Q: What is the target, and where does the antibody sit on it?

A: It is SufE, a cysteine desulfuration protein from Rhodothermus. The modelled site spans loops and neighboring helices, mixing charged and polar side chains with exposed hydrophobic ones.

Q: These are the starting sequences.

Target: MRKLDVLLEMFREADQDQRLELLLDFADRLPPLPPAYVPLRDAGIGMVRECQSPVFFLPEVQEGRVRIYADVPREAPTPRAFTALLIEAFDGEPPEAVLEAPEDLLSQLGIAPLLGMQRLRGLTAIYQRLRREIAEKAGFFANPSASPRGAKPAARPASSP

Antibody Fv: VH: QVQLVQSGAEVKKPGSSVKVSCKASGGTFKYHEIHWVRQAPGQGLEWMGGWVAILGIPDYNQRFKGRVTITADESTSTAYMELSSLRSEDTAVYYCARGGDKKYPVESFGYWGQGTLVTVSS VL: DIVMTQTPLSLSVTPGQPASISCRSSQSQGPDGGNLLLHWYLQKPGQSPQLLIYFVSKRASGVPDRFSGSGSGTDFTLKISRVEAEDVGVYYCMQVSVTTNTFGQGTKLEIK

Structure prediction before any mutation:
């Protein structure tokens, strides 16, 4: 069972008013940004410009696993909470967990109708960046000219291109 | 470099409509919002609305409820603002504006068109 | 409706002297449930507006360090440490809120 499926069931079982509060409880769970990533944040790399606060969000694929680095001001609880939720759902998972997740995640969580235009814009941008970055970074590691990952490339004949 | 080039000045009669275009060049159109800001003669700036690119829908200032239509055409990198049921009070310079690059939020307007004067007179 | 009140509406400054412009919002609520997102623009005579300050206090590219922004809650300030001739024009604050974007009325800066 995907970690996302547990979260989706939790939100599905909650009342509409409980869903926004349930989301906002995640805001205190956001891990701190590791010091190594502070220079990237300060340079503006990974900024989500559709958010109305300076949100840093940097998905990576490291050793075949999703890693999510983020910094969201405490004064912006909604994007902070959603970012923490995405980390709980996807950090440490294989890239396929992100790629196979619903494109309409905010609707599946039942929170999209509860958001005004500004919040919907920002959260949509965060999620679409996650999907786009993971797709690109996973596709980069799946070189089309190389052997399938399950094959043993060193066992290929010496005549390979 | 990003440039926003607007359509030319227009003279309109009360009750008619005007459609102003804003063509963007020198950057990626799809990832940037185009907003519309007007300025009546001798007056301040007034935000009219914007195209919310990530959602593919417009966002309007309620003061213009029902009279403003904002659209975008990605294939031509052009945004449009149409104002209907024109009144003499709608005489203004109409600007399109775009957020800056990189770390600027989409509503911190770093690029501005040259402005389009729309005059409404009988 | 959100109202952004700028003071003063006009100011006349001797070159080399400081200037200060205030912007006050009728509401304190920002779009993300926290603090306001506030930007400052300058419109020089005969020109389109240009961005000076974003996120309350961050200078836009190419803006001299004599410009600074500060504030929180409902009260925001733009300061010019030493006014120069090219600083003439009308200064606008703009607030991003949950429902709309609102400009202040503008502050005209002139050189004595």
């Amino acid at each position: 069972m995907r970690k996302l499926d547990v979260l989706l069931e939790m939100f599905r079982e909650a009342d509409q008013d409980q869903r926004l509060e349930l989301l906002l409880d995640f805001a205190d769970r956001l891990p701190p940004l590791p010091p190594a990533y502070v220079p990237l944040r300060d340079a503006g790399i990974g900024m989500v410009r559709e958010c109305q606060s300076p949100v840093f969000f940097l998905p990576e694929v490291q050793e075949g696993r999703v890693r999510i680095y983020a910094d969201v001001p405490r004064e912006a609880p909604t994007p902070r909470a959603f970012t923490a939720l995405l980390i709980e759902a996807f950090d440490g998972e294989p890239p396929e967990a992100v790629l196979e997740a619903p494109e309409d995640l905010l609707s599946q969580l039942g929170i999209a109708p509860l958001l005004g235009m500004q919040r919907l814009r920002g959260l949509t941008a965060i999620y679409q960046r996650l999907r786009r970055e993971i797709a690109e970074k996973a596709g980069f590691f799946a070189n089309p000219s190389a052997s399938p990952r399950g094959a043993k490339p060193a066992a290929r004949p010496a005549s390979s291109p | 470099q990003v440039q926003l080039v607007q359509s030319g000045a227009e003279v309109k009669k009360p009750g008619s409509s005007v459609k102003v275009s804003c063509k963007a060049s020198g950057g990626t159109f799809k990832y940037h919002e185009i907003h519309w800001v007007r300025q009546a003669p001798g007056q301040g700036l007034e935000w009219m609305g914007g195209w919310v690119a990530i959602l593919g829908i417009p966002d309007y200032n309620q003061r213009f409820k029902g009279r403003v239509t904002i659209t975008a055409d990605e294939s031509t990198s052009t945004a449009y603002m149409e104002l209907s049921s024109l009144r003499s009070e709608d005489t203004a310079v109409y600007y399109c504006a775009r957020g800056g690059d990189k770390k600027y939020p989409v509503e911190s307007f770093g690029y501005w068109g040259q402005g389009t004067l729309v005059t409404v007179s009988s | 409706d959100i109202v952004m009140t700028q003071t003063p509406l006009s100011l006349s400054v001797t070159p080399g002297q400081p200037a200060s412009i205030s912007c006050r919002s009728s509401q304190s609520q920002g779009p993300d449930g926290g603090n306001l997102l506030l930007h400052w623009y300058l419109q020089k005579p005969g020109q389109s507006p240009q961005l000076l300050i974003y996120f309350v206090s961050k200078r836009a590219s190419g803006v001299p360090d004599r410009f600074s922004g500060s504030g929180s809650g409902t009260d925001f300030t733009l300061k010019i440490s030493r006014v120069e001739a090219e600083d003439v024009g009308v200064y606008y604050c703009m607030q991003v809120s949950v429902t709309t974007n609102t400009f202040g009325q503008g502050t005209k800066l002139e050189i004595k």

How should I read the comparisons?

A: All structures and outcomes here are computed, not measured. Each design is compared with the best design so far. Antibody residues carry HC or LC for heavy or light chain, and unprefixed residues are the target's. Numbering is sequential along each chain.

Q: HC Leu55, in CDR-H2, lies against Leu120, Arg121 and Thr124. What does HC L55F do?

A: Predicted affinity is far lower, and no reliable pose emerges. Phenylalanine is also hydrophobic, but its rigid ring may fit this helix less well than leucine's branched tip.

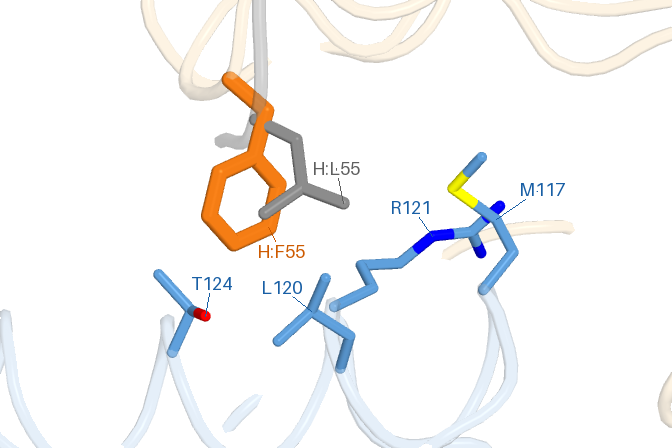
HC L55F is overlaid on the earlier pose near Leu120, Arg121 and Thr124, with the old side chain gray, the new one orange and target residues blue. Here and below, any dashes link polar atoms that lie close in one sampled model; only those that persist from model to model count as bonds in the text.

Q: And HC Y104D/LC G34I? HC Tyr104 only grazes Arg49, as LC Gly34 does Glu75 and Pro77.

A: It ranks lower, with an uncertain pose. Such faint contacts do not explain the loss.

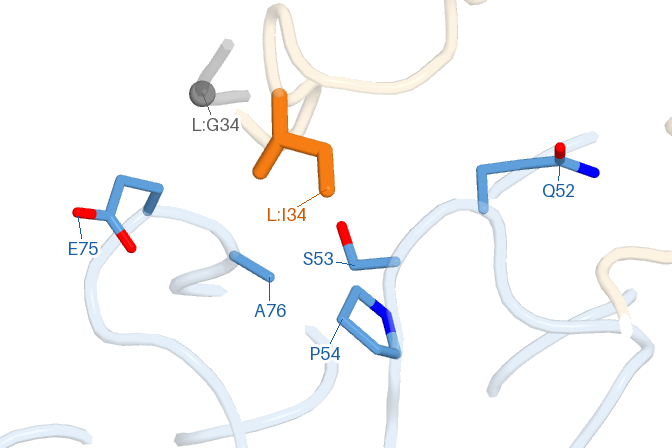
LC G34I is overlaid near Gln52, Ser53 and Glu75.

Q: HC Pro105 brushes Arg49 and Cys51, while LC Asp32 hydrogen-bonds to the backbone and side chain of Ser53 and touches Ala76 and Pro79. How does HC P105L/LC D32S fare?

A: It brings a large predicted loss and cannot be placed with confidence. Serine may be too short to reproduce aspartate's bonds, and removing proline could loosen CDR-H3. Either might be responsible.

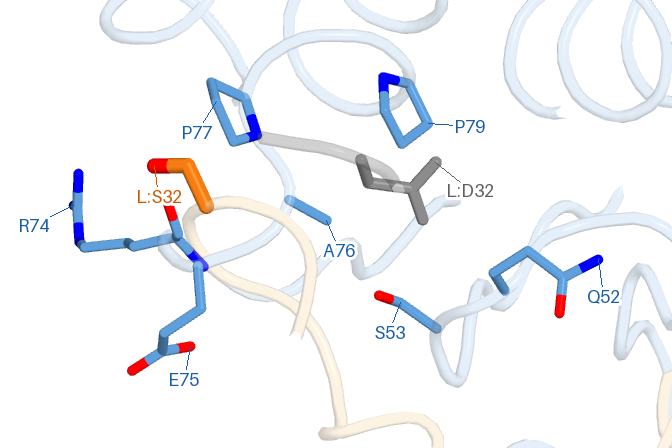
LC D32S is overlaid near Ser53, Ala76 and Pro79.

Q: What about HC D59E/LC N35G? HC Asp59 rests on Met117, and LC Asn35 just reaches Glu75.

A: Predicted affinity is lower, and the new contacts are unclear. The longer acid might sit less well beside Met117, or glycine might make CDR-L1 too flexible.

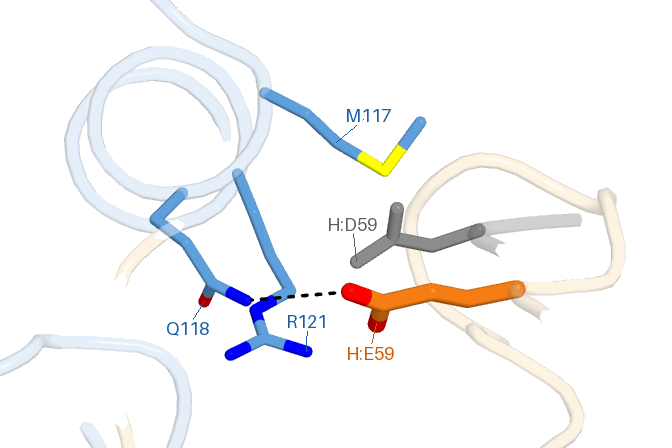
HC D59E is shown with Met117, Gln118 and Arg121.

Q: Suppose LC D32Y alone replaces the aspartate bonded to Ser53?

A: The design ranks far lower and has no dependable pose. A bulky ring probably cannot stand in for a compact carboxylate accepting hydrogen bonds from this loop.

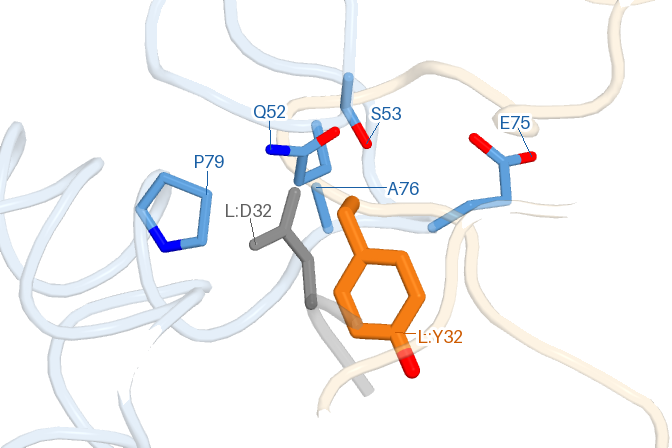
LC D32Y is overlaid among Ser53, Ala76 and Pro79.

Q: The backbone of HC Gly100 hydrogen-bonds to Arg49, and LC Pro31 lies against Gln52 and Gln118. What follows from HC G100P/LC P31A?

A: A large predicted loss follows, with the placement in doubt. Proline restricts the backbone, so adding it to one loop and removing it from another could disturb either.

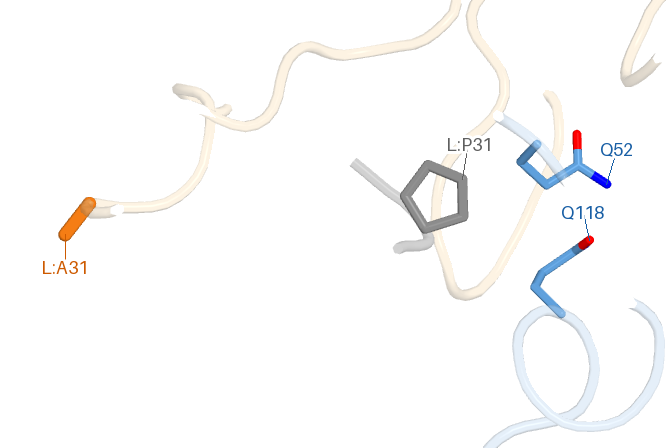
LC P31A is overlaid beside Gln52 and Gln118.

Q: HC D59E/LC G33Y changes the aspartate on Met117 and a glycine skimming Pro77 and Arg119. Where does it rank?

A: Far lower, without a trustworthy pose. Tyrosine may crowd CDR-L1. Both designs containing HC D59E lose, but neither isolates that mutation.

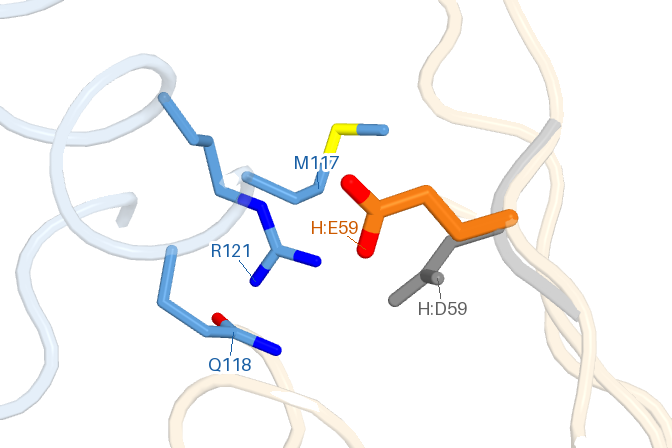
HC D59E is overlaid near Met117, Gln118 and Arg121.

Q: HC Val52 touches Arg121, as does HC Leu55. What happens with HC V52I/HC L55Q?

A: Predicted affinity is much lower, and the pose is unresolved. Glutamine would bring a polar amide to the patch around Leu120, while isoleucine's extra carbon may not fit.

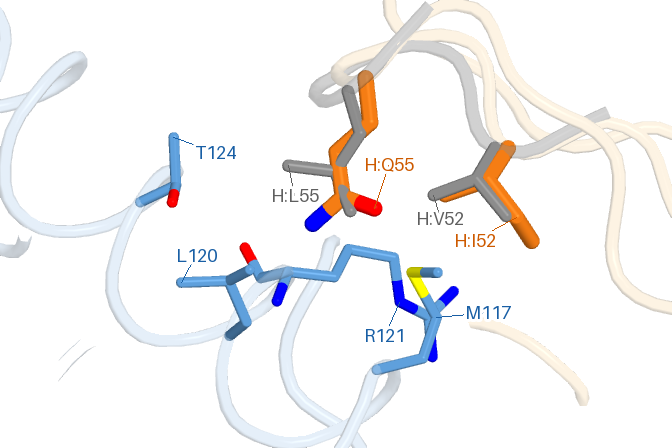
HC V52I/HC L55Q is shown with Met117, Leu120, Arg121 and Thr124.

Q: HC Glu33 forms a salt bridge with Arg121. HC Val106 bonds backbone to backbone with Arg49 and also contacts Glu50 and Arg121. What of HC E33R/HC V106I?

A: The predicted loss is large, leaving no reliable contacts to inspect. Charge reversal plausibly turns attraction to Arg121 into repulsion, though isoleucine may contribute.

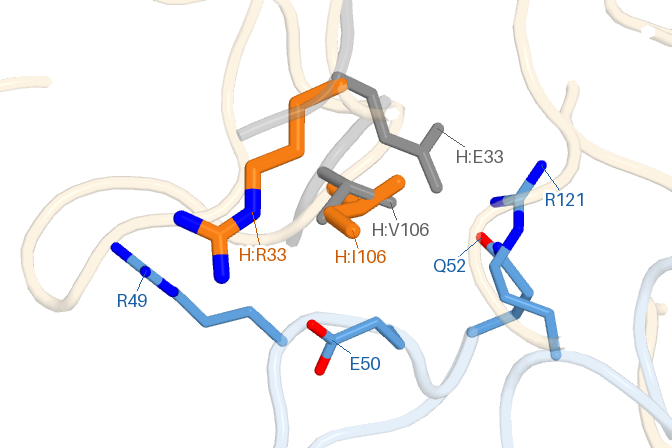
HC E33R/HC V106I is overlaid near Arg49, Glu50 and Arg121.

Q: And LC P31L/LC D32Y, replacing the proline against Gln52 and Gln118 along with the aspartate on Ser53?

A: It ranks far lower, with no settled pose. LC D32Y causes a large predicted loss alone, so all this shows about leucine is that it offers no rescue.

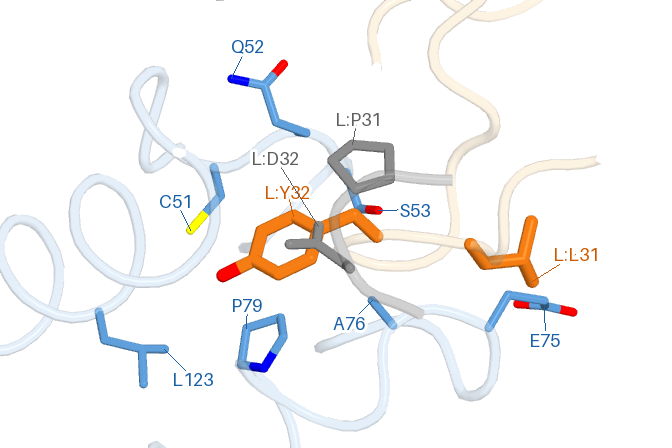
LC P31L/LC D32Y is overlaid near Gln52, Ser53 and Pro79.

Q: HC D59G/LC D32Q removes the aspartates facing Met117 and Ser53, respectively. What is the result?

A: Predicted affinity is far lower, and the placement is uncertain. Glutamine can hydrogen-bond but is longer and neutral, so Ser53 may need aspartate's size and charge. Giving up the side chain against Met117 could also matter.

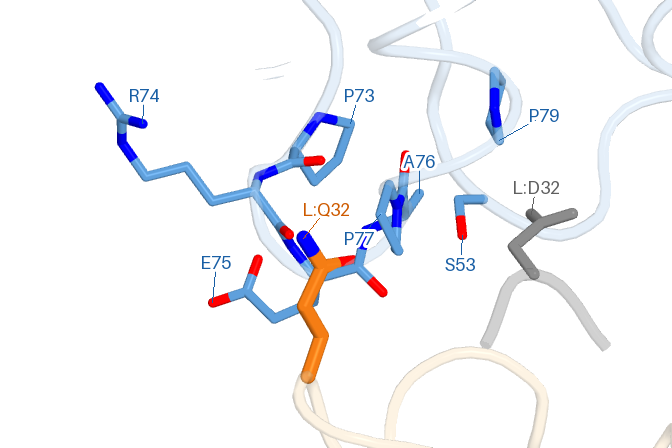
LC D32Q is overlaid beside Ser53, Ala76 and Pro79.

Q: How about HC E33Y/HC K102S? The glutamate pairs with Arg121, and the lysine scarcely meets Arg49.

A: That gives a large predicted loss and an unreliable pose. Tyrosine cannot form the salt bridge, which is a plausible cause, although the mutations are not separated.

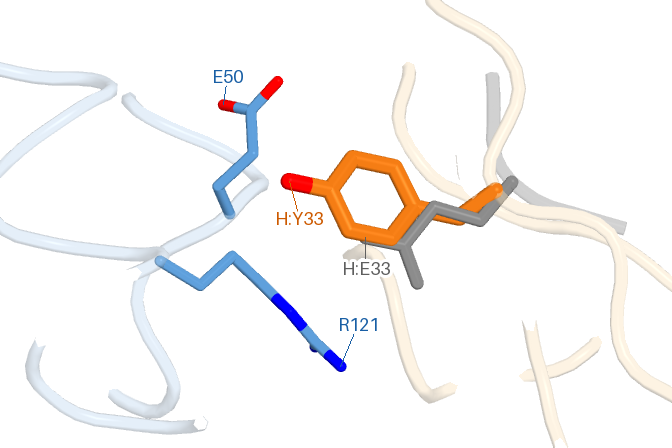
HC E33Y is overlaid beside Glu50 and Arg121.

Q: What does HC V52Y do by itself, where valine lies against Arg121?

A: It ranks far lower, and no convincing pose results. The space beside the helix probably suits a small side chain better than an aromatic ring.

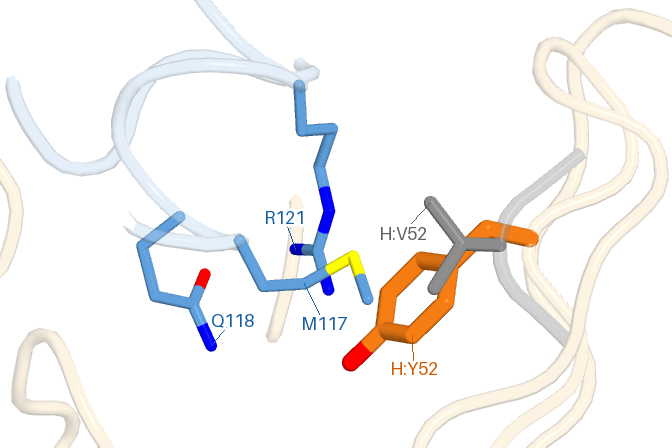
HC V52Y is overlaid near Met117, Gln118 and Arg121.

Q: HC His32 lightly touches Arg49, and LC Gly34 skirts Glu75 and Pro77. How does HC H32Y/LC G34K compare?

A: Predicted affinity is much lower, with a doubtful pose. The contacts offer little explanation. Both designs replacing LC Gly34 lose, so its loop may need glycine, but each carries another mutation.

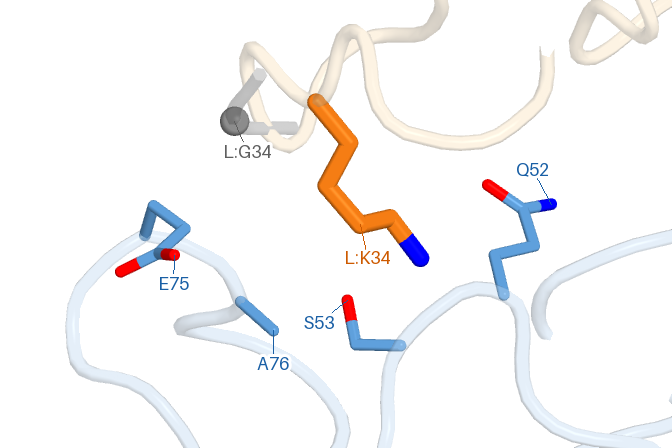
LC G34K is shown with Gln52, Ser53, Glu75 and Ala76.

Q: HC Lys103 contacts Gly44, and LC Val96, in CDR-L3, contacts Gln52. What does HC K103S/LC V96L do?

A: It ranks higher, replacing the start as the best design so far. Both new residues keep those partners. Elsewhere, HC His32 and the backbone of HC Tyr31 gain hydrogen bonds to Arg49, while LC Leu37 loses contact with Gln52. Leucine may fill the space by Gln52 better, or removing a positive charge near Arg49 may help. Both mutations carry forward.

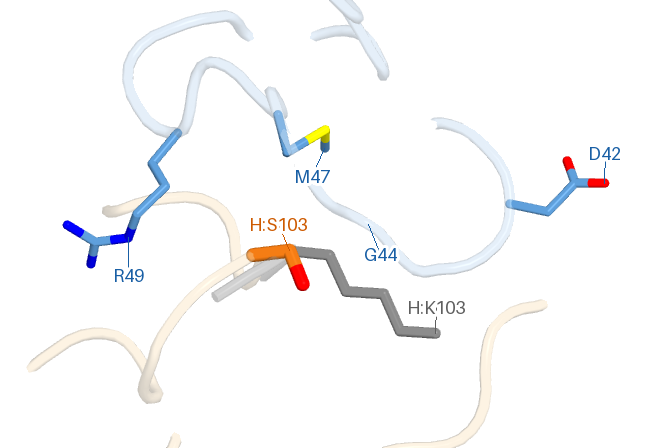
HC K103S is shown with Asp42, Gly44, Met47 and Arg49.

Q: In that design, HC Tyr31 has its backbone bond to Arg49 and LC Leu37 rests on Ser53. What about HC Y31M/LC L37V?

A: It yields a predicted gain, and both mutations are kept. HC Met31 has no persistent target contact, and LC Val37 only brushes Gln52 and Ser53. HC Glu107 now lies against Gln52 and hydrogen-bonds to Gln118, while LC Pro31 loses a backbone bond to Arg119. The mutated residues' own contacts do not explain the gain, which may come from their neighbors resettling.

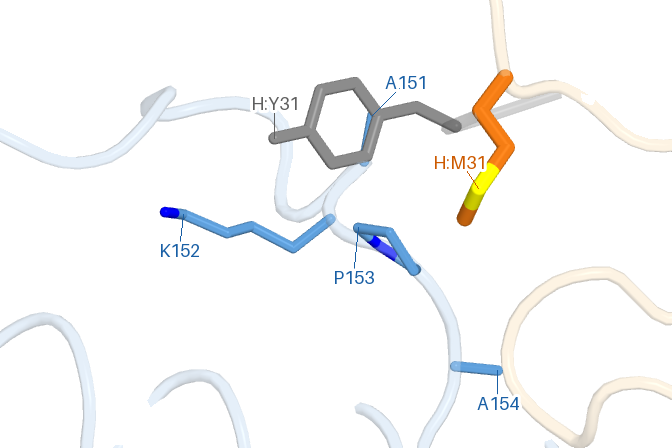
HC Y31M is shown with Ala151, Lys152, Pro153 and Ala154, the old binder laid onto the new pose.

Q: HC Glu107, in CDR-H3, now hydrogen-bonds to Gln52 and Gln118 and forms a salt bridge with Arg121. What happens with HC E107L?

A: Predicted affinity is higher. Leucine gives up those polar interactions but stays against Gln52. Gln118 instead hydrogen-bonds to LC Asn101 and the backbone of LC Ser97, and HC Val106 loses contact with Arg121. Burying a carboxylate means stripping away its water, and glutamate's bonds may not have repaid that cost, especially with HC Glu33 already paired to Arg121.

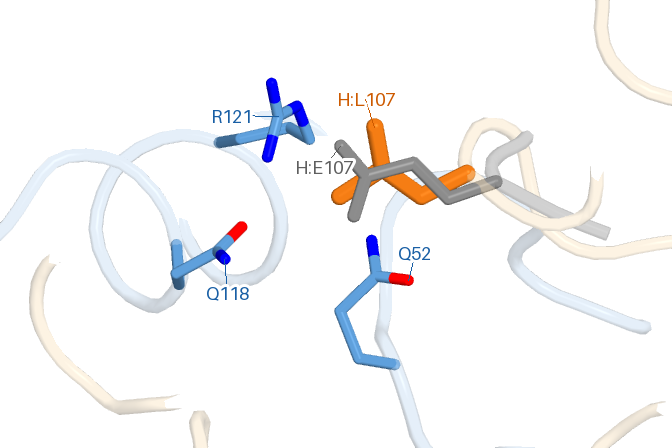
HC E107L is shown with Gln52, Gln118 and Arg121.

Q: Which design is best overall?

A: The one carrying HC Y31M/K103S/E107L and LC L37V/V96L. It ranks far higher than the start, and its interface is predicted with confidence.

Its sequence: VH: QVQLVQSGAEVKKPGSSVKVSCKASGGTFKMHEIHWVRQAPGQGLEWMGGWVAILGIPDYNQRFKGRVTITADESTSTAYMELSSLRSEDTAVYYCARGGDKSYPVLSFGYWGQGTLVTVSS VL: DIVMTQTPLSLSVTPGQPASISCRSSQSQGPDGGNLVLHWYLQKPGQSPQLLIYFVSKRASGVPDRFSGSGSGTDFTLKISRVEAEDVGVYYCMQLSVTTNTFGQGTKLEIK

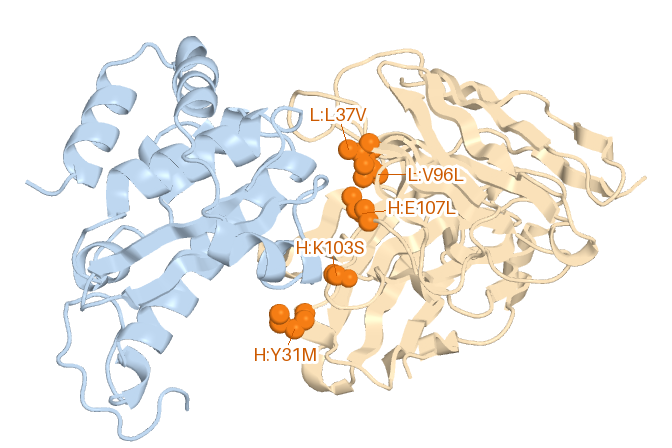
The whole final complex is shown with the target pale blue, the binder pale orange and side chains that differ from the start as orange spheres.

Q: What does this target want from a binder?

A: Along the helix from Met117 to Gln128, the predictions favor an acid at HC Glu33 to pair with Arg121, alongside aliphatic side chains at HC Val52, HC Ile54, HC Leu55 and HC Ile57. On the loop, they favor the short carboxylate of LC Asp32 at Ser53, and hydrogen bonds to Arg49 from HC His32 and the CDR-H3 backbone. Around Gln52 they favor nonpolar packing, supplied by HC Leu107, LC Pro31, LC Phe55 and LC Leu96, with CDR-L3 offering polar partners to Gln118.

They disfavor aromatic replacements for HC Val52, HC Leu55 and LC Asp32, and prefer leucine to glutamate at HC position 107. Less certainly, since the evidence comes from paired mutations, they disfavor removing the acid at HC Glu33 or replacing the glycines and prolines in the contacting loops.